# Designing an antibody Fv against a DUF4177 domain-containing protein from Catenuloplanes

Target sequence: MATRQSPEEIVATRQVSAGAVLEGRADLRFYHYRHLAVLSDGTVEPERLARLIAAVEHLDAYGWELVTLSPSTDARRLIAILRRRSLG

Starting heavy (HC) and light (LC) chains, each numbered sequentially: VH: QVQLQESGAELVRPGASVKLSCKASGYTSNGHEFNWVKQRPGQGLEWIGNIDPGDGKTNYNQKFKDKATLTVDKSSNTAYIQLSSPTSEDSAVYYCTRVDLELYYWGQGTTLTVSA VL: DIQLTQSPALMSASPGEKVTMTCSASSSVIAFYWYQQKPRSSPKPWIYLTNRLASGVPARFSGSGSGTSYSLTISSMEAEDAATYYCQQDSSSSLTFGGGTKLELK

A model of the two together, with the target as the first chain:
């Protein structure tokens, strides 16, 4: 059974996994930074990109917009950098 | 989107135990805690307690610790609240609510009426 | 245990009027929310994380605050805004609600 990322862990690392977002295991209630990294769930495959984009779309409903997407340094994951929309 | 479906309205006699349910959908794992909230007619919202579906850990408002028992069925993603020895004071709408990311989603509420 | 005190308990406003209601916490809170509730309906998320509007909430609503003092403001009252508004805080182990502010159309 997948372990929930703690709010403290997310704040400390500024990142959350796409799986945690899609599966309701992510908790951003205490996350106060403007930018957030969303990481794919594993090795490079078509499914992991689709899941990452789905997680980004889910977060968009909460005011997070995609800024950029890149592979990680070791190319094992994809990283989406999101930014909170300004309050106008 | 997270959806919370609560069980239907209940009419019970004083003292007859009652168990209400809240089924979450839109999640595929044991995610955030289920919270239960009581609202008597014309009154405000009172938090009863919560239960973590992953490990069953509960936290109770002290006011309700001898009244309410929270349980969860992981396989069906359903939370339950059992009210012991109901009285007219327990007549209320009972809501379940659960966070997704930054926002709480609410069930439609279950009206419990304890007949005099 | 953090208590939330909403003021006023009851208020009226005419269309076009600016409305402000407040919520005071007994100690500093981390996550803060507002709900709108109309009769025979569940509470609706209205403002989350102090100042962010939930989906579908009109731009005339705003939230502000920090520490122990929070407010909800309507820049220009409309008839549909008549409702009861509840504040909520979230701690790692409990939730707390304010007593509510009932806003009536004058």

All structures and binding outcomes here are computed predictions, with nothing measured in the laboratory.

## Trial 1: HC p.Leu101Gly and HC p.Leu103Val

Do these replacements give better affinity than the starting design has?

Prediction: No, far poorer affinity. In CDR-H3, HC Leu101 packs against target Ala26, Leu28, His58, Leu59 and Tyr62, while HC Leu103 leans on Tyr62. The variant cannot be placed reliably. Glycine probably empties a hydrophobic pocket and loosens the loop, though valine may share the blame. The start remains the working design.

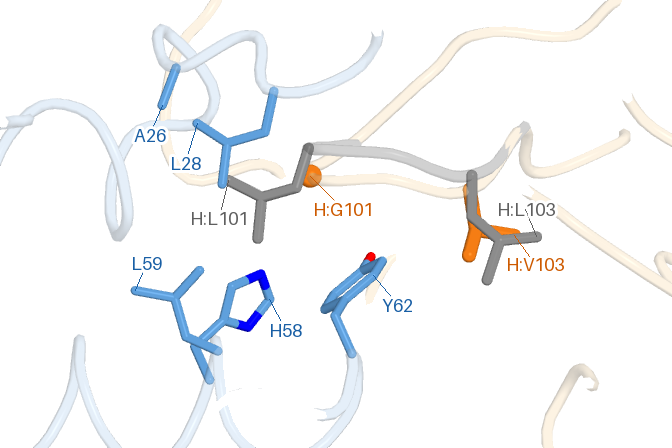
HC p.Leu101Gly and p.Leu103Val, overlaid on the earlier pose near target Leu28, Leu59 and Tyr62, with old side chains gray, new ones orange and target residues blue. Here and below, any dashes link polar atoms that lie close in one sampled model; the text counts only contacts that most of the models share.

## Trial 2: HC p.Tyr27Phe and HC p.Ser29Thr

Does this CDR-H1 pair make the binder stickier?

Prediction: No, less sticky. HC Tyr27 rests on target Glu23 and Gly24, whereas phenylalanine keeps only Gly24. Threonine loses serine's faint touch on target Arg25. These small changes single out neither replacement, and both are dropped.

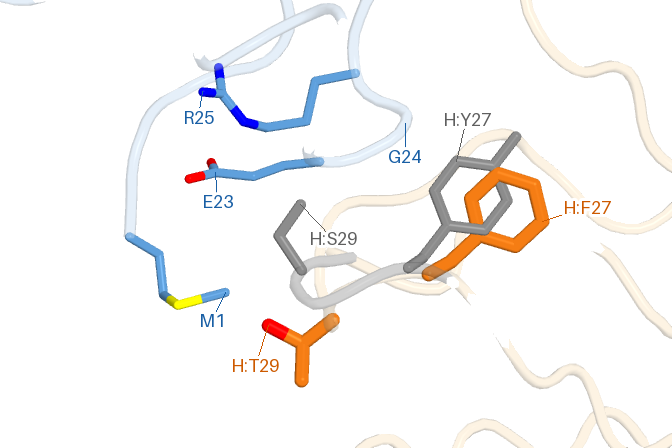
HC p.Tyr27Phe and p.Ser29Thr beside target Glu23, Gly24 and Arg25.

## Trial 3: HC p.Asn30Asp and LC p.Tyr33Leu

Is this variant better, worse or tied?

Prediction: Tied. HC Asn30 grazes target Met1 and Arg25; aspartate packs on Met1 and makes a backbone hydrogen bond to Arg25. Meanwhile, LC position 33 loses its marginal contact with target Arg29. Gains and losses may cancel, and the working design stands.

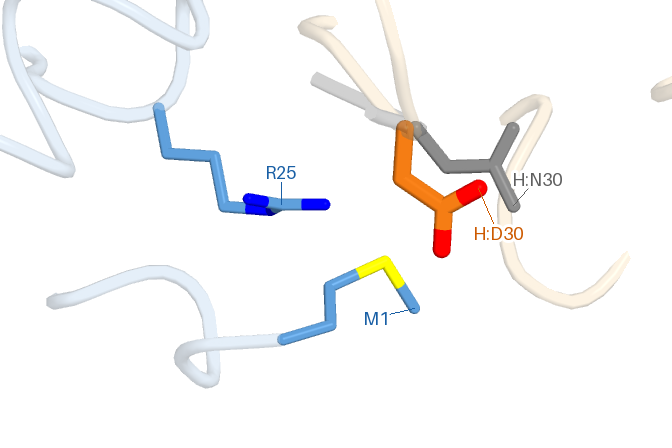
HC p.Asn30Asp beside target Met1 and Arg25.

## Trial 4: HC p.Tyr104Phe and LC p.Leu49Ile

Do these replacements leave affinity intact?

Prediction: Yes, affinity is intact. Removing the hydroxyl of HC Tyr104 costs a hydrogen bond to target Arg29, but the ring still packs there, as does isoleucine at LC 49. That bond appears dispensable. Neither replacement is kept.

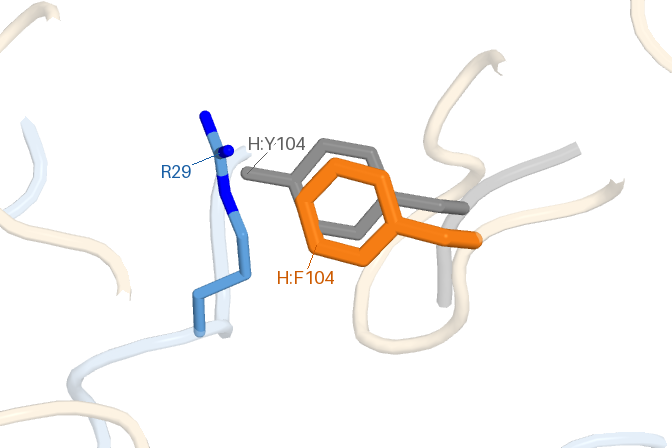
HC p.Tyr104Phe beside target Arg29.

## Trial 5: HC p.Ser29Asp

Does this replacement give better affinity than the working design has?

Prediction: No, poorer affinity. Where serine brushes target Arg25, aspartate also skims Met1, Ala2 and Glu23, without forming a salt bridge. Neighboring contacts shift, but offer no clear explanation. Both variants at this position lose, so CDR-H1 may prefer the small serine, which stays.

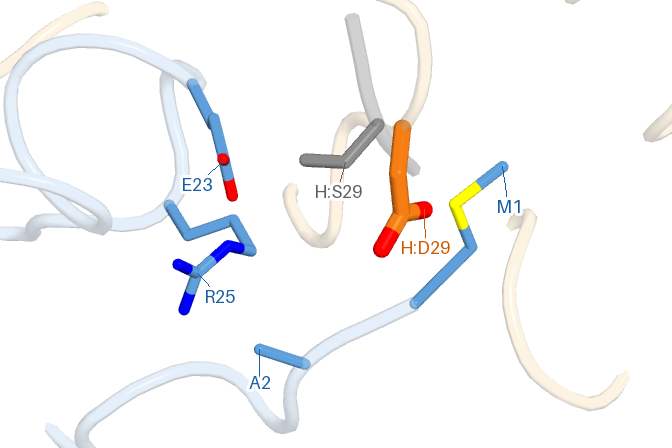
HC p.Ser29Asp near target Met1, Ala2, Glu23 and Arg25.

## Trial 6: HC p.His32Asn and HC p.Asp100His

Does this pair make the binder stickier?

Prediction: No, about equally sticky. HC His32 packs on target Ala26 and Asp27 and hydrogen-bonds to the Ala26 backbone; asparagine bonds to both the Gly24 and Ala26 backbones. Histidine at HC 100 gives up aspartate's hydrogen bonds to target His58 and Tyr62. One change may offset the other, and neither is adopted.

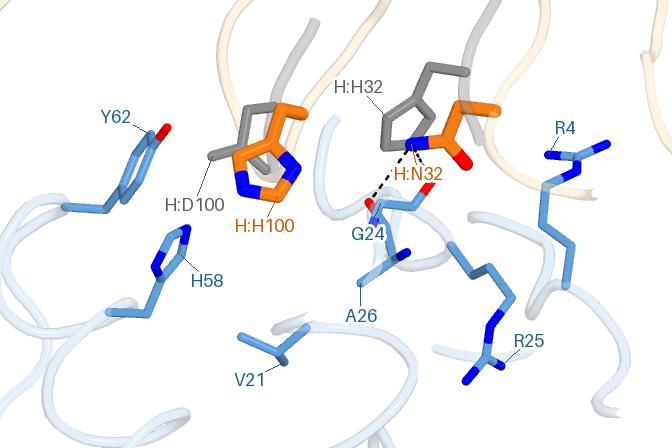
HC p.His32Asn and p.Asp100His near target Gly24, Ala26, His58 and Tyr62.

## Trial 7: HC p.Tyr27Lys and HC p.His32Arg

How would you tag this variant: better, worse or tie?

Prediction: Better. HC Arg32 forms a salt bridge with target Asp27, which histidine only packed against, and lies along Arg25. That pairing plausibly outweighs the like charge of target Arg29 nearby. HC Lys27 abandons tyrosine's packing, while HC Thr28 settles onto target Leu22, Gly24 and His58. Both replacements enter the working design.

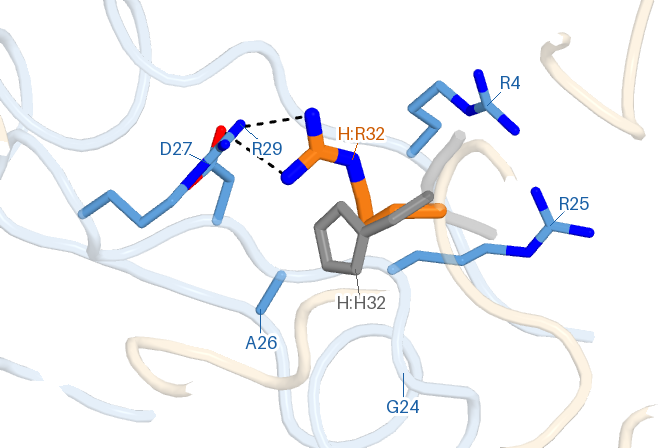
HC p.His32Arg among target Arg25, Asp27 and Arg29.

## Trial 8: HC p.Arg32Thr and HC p.Asp100Phe

Does affinity survive these replacements intact?

Prediction: No, affinity drops. Threonine still touches target Asp27 but cannot pair with its charge. Phenylalanine packs on target Gly24 and Tyr62, forfeiting aspartate's hydrogen bonds to His58 and Tyr62. Either polar loss could be responsible, and the pair is discarded.

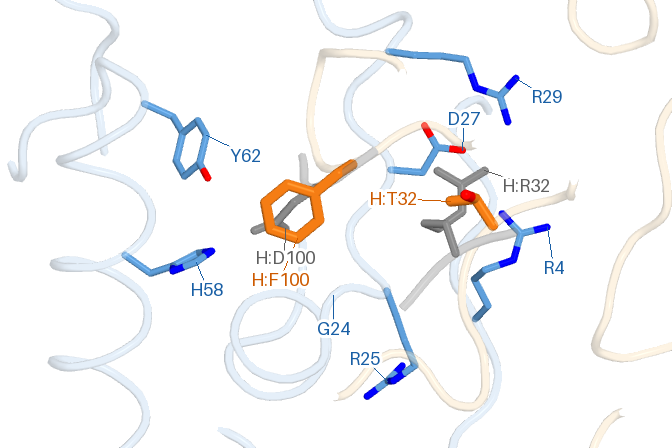
HC p.Arg32Thr and p.Asp100Phe near target Asp27, His58 and Tyr62.

## Trial 9: LC p.Ile30Leu and LC p.Leu49Gln

Does this pair give the binder better affinity?

Prediction: Yes, better affinity. In CDR-L2, LC Leu49 merely packs on target Arg29, whereas glutamine hydrogen-bonds to target His32 and the backbones of Leu28 and Arg29. An amide seems well suited to these polar groups. LC Leu30 retains the packing on target Phe30 and adds a backbone hydrogen bond to target His32. The credit cannot be divided, and both are carried forward.

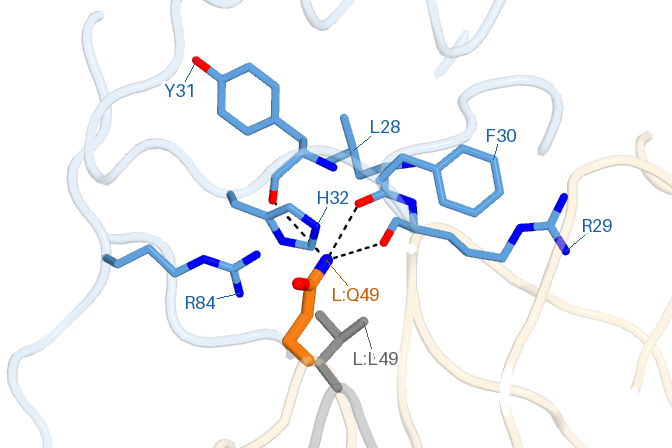
LC p.Leu49Gln beside target Leu28, Arg29 and His32.

## Trial 10: HC p.Lys27Tyr

Does restoring this tyrosine make the binder stickier?

Prediction: No, about equally sticky. Lysine has no lasting target contact, and tyrosine regains packing on target Gly24 to no evident benefit. This suggests that HC Arg32 supplied the gain in trial 7. Lysine stays.

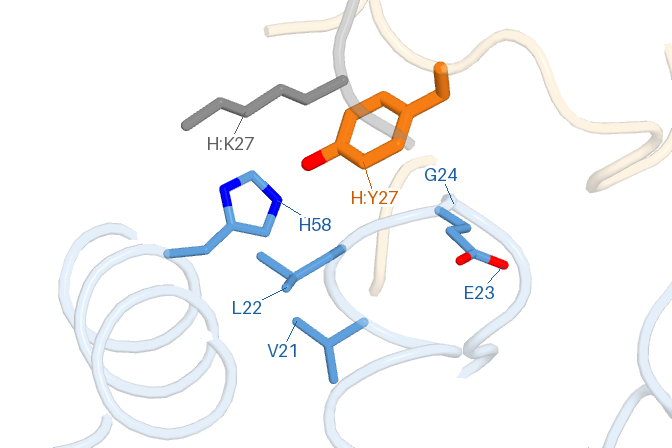
HC p.Lys27Tyr near target Glu23 and Gly24, with the previous binder overlaid on the new pose.

## Trial 11: HC p.Arg32Tyr

Does this variant come out better, worse or tied?

Prediction: Worse. Tyrosine packs on target Arg4, Arg25 and Asp27 and hydrogen-bonds to the Gln5 and Arg25 backbones, but arginine's salt bridge to Asp27 disappears. With only one residue changed, this is good evidence that the charge pair matters more than extra packing. Arginine is retained.

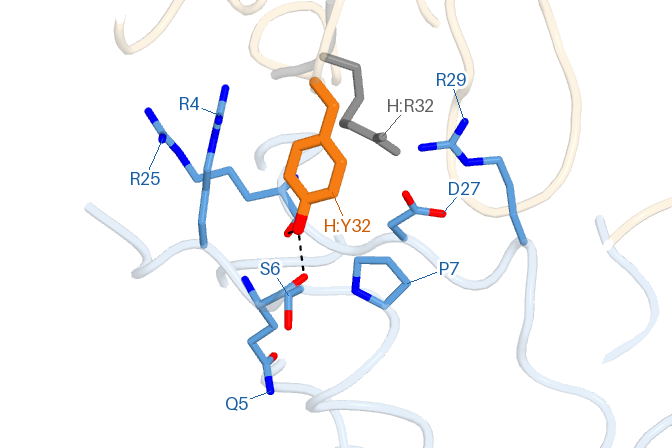
HC p.Arg32Tyr among target Arg4, Gln5, Arg25 and Asp27.

## Trial 12: LC p.Tyr33Glu and LC p.Ser91Arg

Do these charged residues leave affinity intact?

Prediction: No, affinity drops. Like their predecessors, LC Glu33 only grazes target Arg29 and LC Arg91 only grazes target Phe30. Elsewhere, HC Glu33 loses its salt bridge to Arg29, and LC Leu30 comes off Phe30. The new charges may disturb their neighbors without finding partners. Both are set aside.

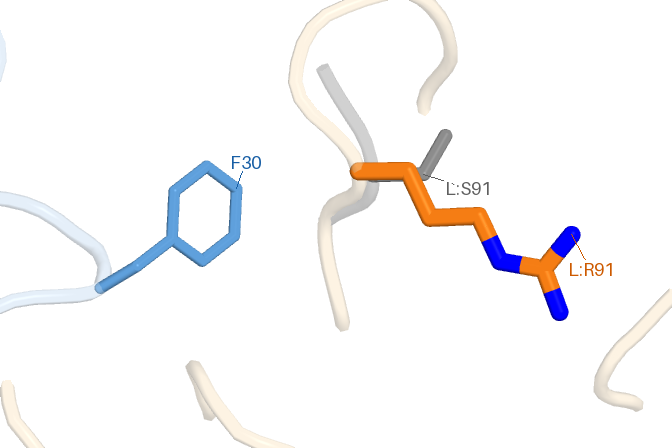
LC p.Ser91Arg beside target Phe30.

## Trial 13: HC p.Asp100Ser and LC p.Ser92Leu

Does this variant have better affinity than the working design?

Prediction: No, poorer affinity. HC Ser100 loses aspartate's hydrogen bonds to target His58 and Tyr62. In CDR-L3, leucine turns a glancing contact with target Phe30 into packing on Pro7 and Phe30. The lost bonds are a plausible cause, although trial 6 tolerated their loss alongside another change. Neither replacement is kept.

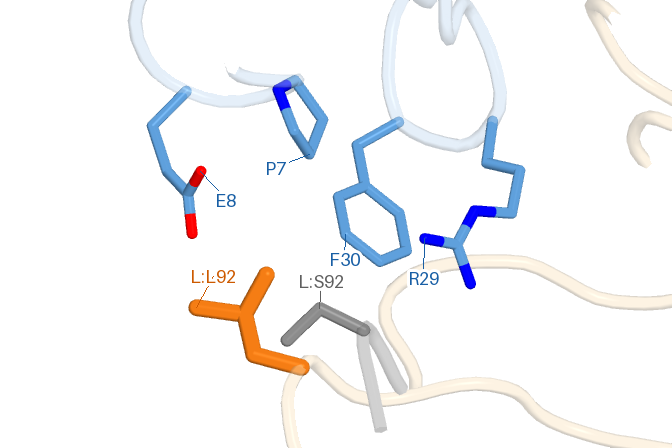
LC p.Ser92Leu near target Pro7 and Phe30.

## Trial 14: LC p.Ser92Val

Does valine here make the binder stickier?

Prediction: No, about equally sticky. Serine brushes target Phe30, and valine does little more, skimming Glu8 and Phe30. This peripheral position seems to tolerate a small hydrophobic group without profiting from it. Serine remains.

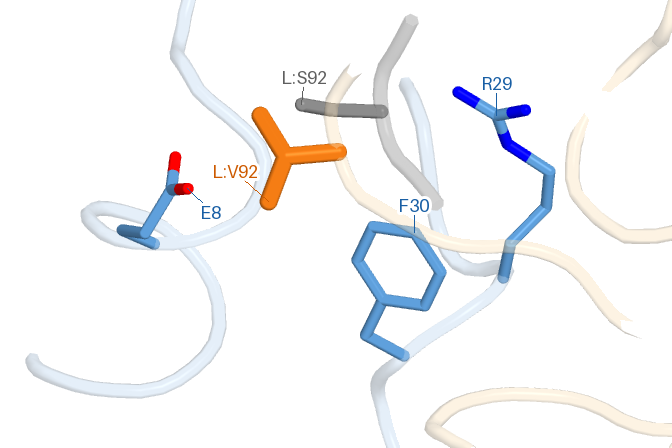
LC p.Ser92Val near target Glu8 and Phe30.

## Trial 15: HC p.Glu102Asp

Which tag fits this replacement: better, worse or tie?

Prediction: Better. In CDR-H3, HC Glu102 packs on target Leu28, hydrogen-bonds to Trp64 and forms a salt bridge with Arg84. Aspartate gives up all of these and packs on target Arg29, so the contacts do not explain the gain. Perhaps the shorter acid fits with less strain. It joins the working design.

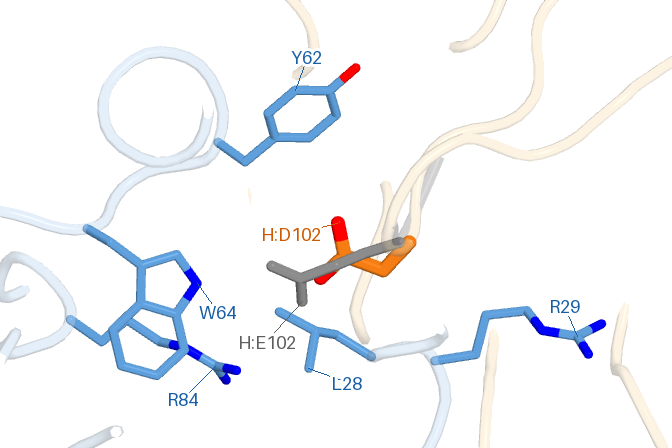
HC p.Glu102Asp among target Leu28, Arg29, Trp64 and Arg84.

## Trial 16: HC p.Leu103Gln

Does this replacement leave affinity intact?

Prediction: Yes, affinity is intact. Glutamine packs on target Tyr62 just as leucine does, so the position apparently need not be strictly hydrophobic. That points toward HC Leu101 as the main loss in trial 1, though valine is never tested alone. Leucine stays.

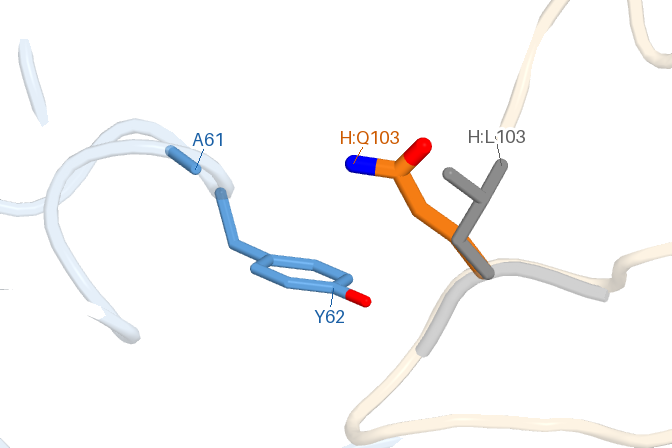
HC p.Leu103Gln beside target Ala61 and Tyr62.

## What this target wants from a binder

The best design, from trial 15, carries HC p.Tyr27Lys, p.His32Arg and p.Glu102Asp with LC p.Ile30Leu and p.Leu49Gln. It is predicted to bind far better than the start, with a confidently modelled interface.

Final sequences: VH: QVQLQESGAELVRPGASVKLSCKASGKTSNGREFNWVKQRPGQGLEWIGNIDPGDGKTNYNQKFKDKATLTVDKSSNTAYIQLSSPTSEDSAVYYCTRVDLDLYYWGQGTTLTVSA VL: DIQLTQSPALMSASPGEKVTMTCSASSSVLAFYWYQQKPRSSPKPWIYQTNRLASGVPARFSGSGSGTSYSLTISSMEAEDAATYYCQQDSSSSLTFGGGTKLELK

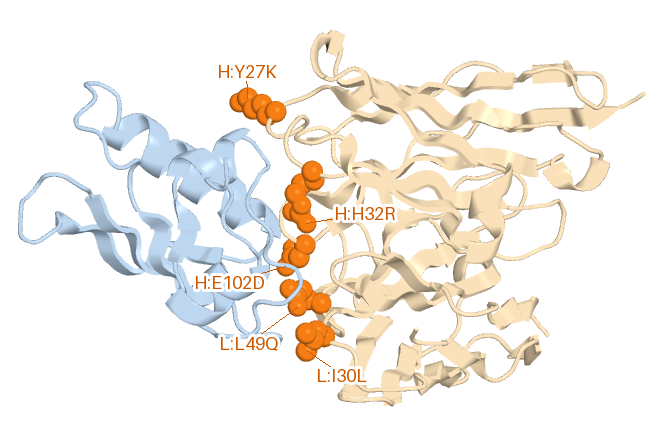
The final complex, with the target pale blue, the binder pale orange and side chains that differ from the start as orange spheres.

The predictions favor a hydrophobic anchor at HC 101, against target Leu28, Leu59 and Tyr62, with arginine at HC 32 pairing with target Asp27 and the shorter acid at HC 102. They also favor glutamine at LC 49, bonding to the target backbone, together with leucine at LC 30 on target Phe30. Aspartate at HC 100 appears worth keeping for target His58 and Tyr62.

Target Arg29 is surrounded by the ring at HC 104 and the acids HC Glu33 and LC Asp90, while HC Asp52 pairs with target Arg4. These acids are never varied, so their importance is inferred from contacts alone.

HC 27 and HC 103 allow some latitude. The predictions argue against shrinking both CDR-H3 leucines, removing the charge at HC 32, replacing HC Ser29, or adding charges at LC 33 and LC 91 together.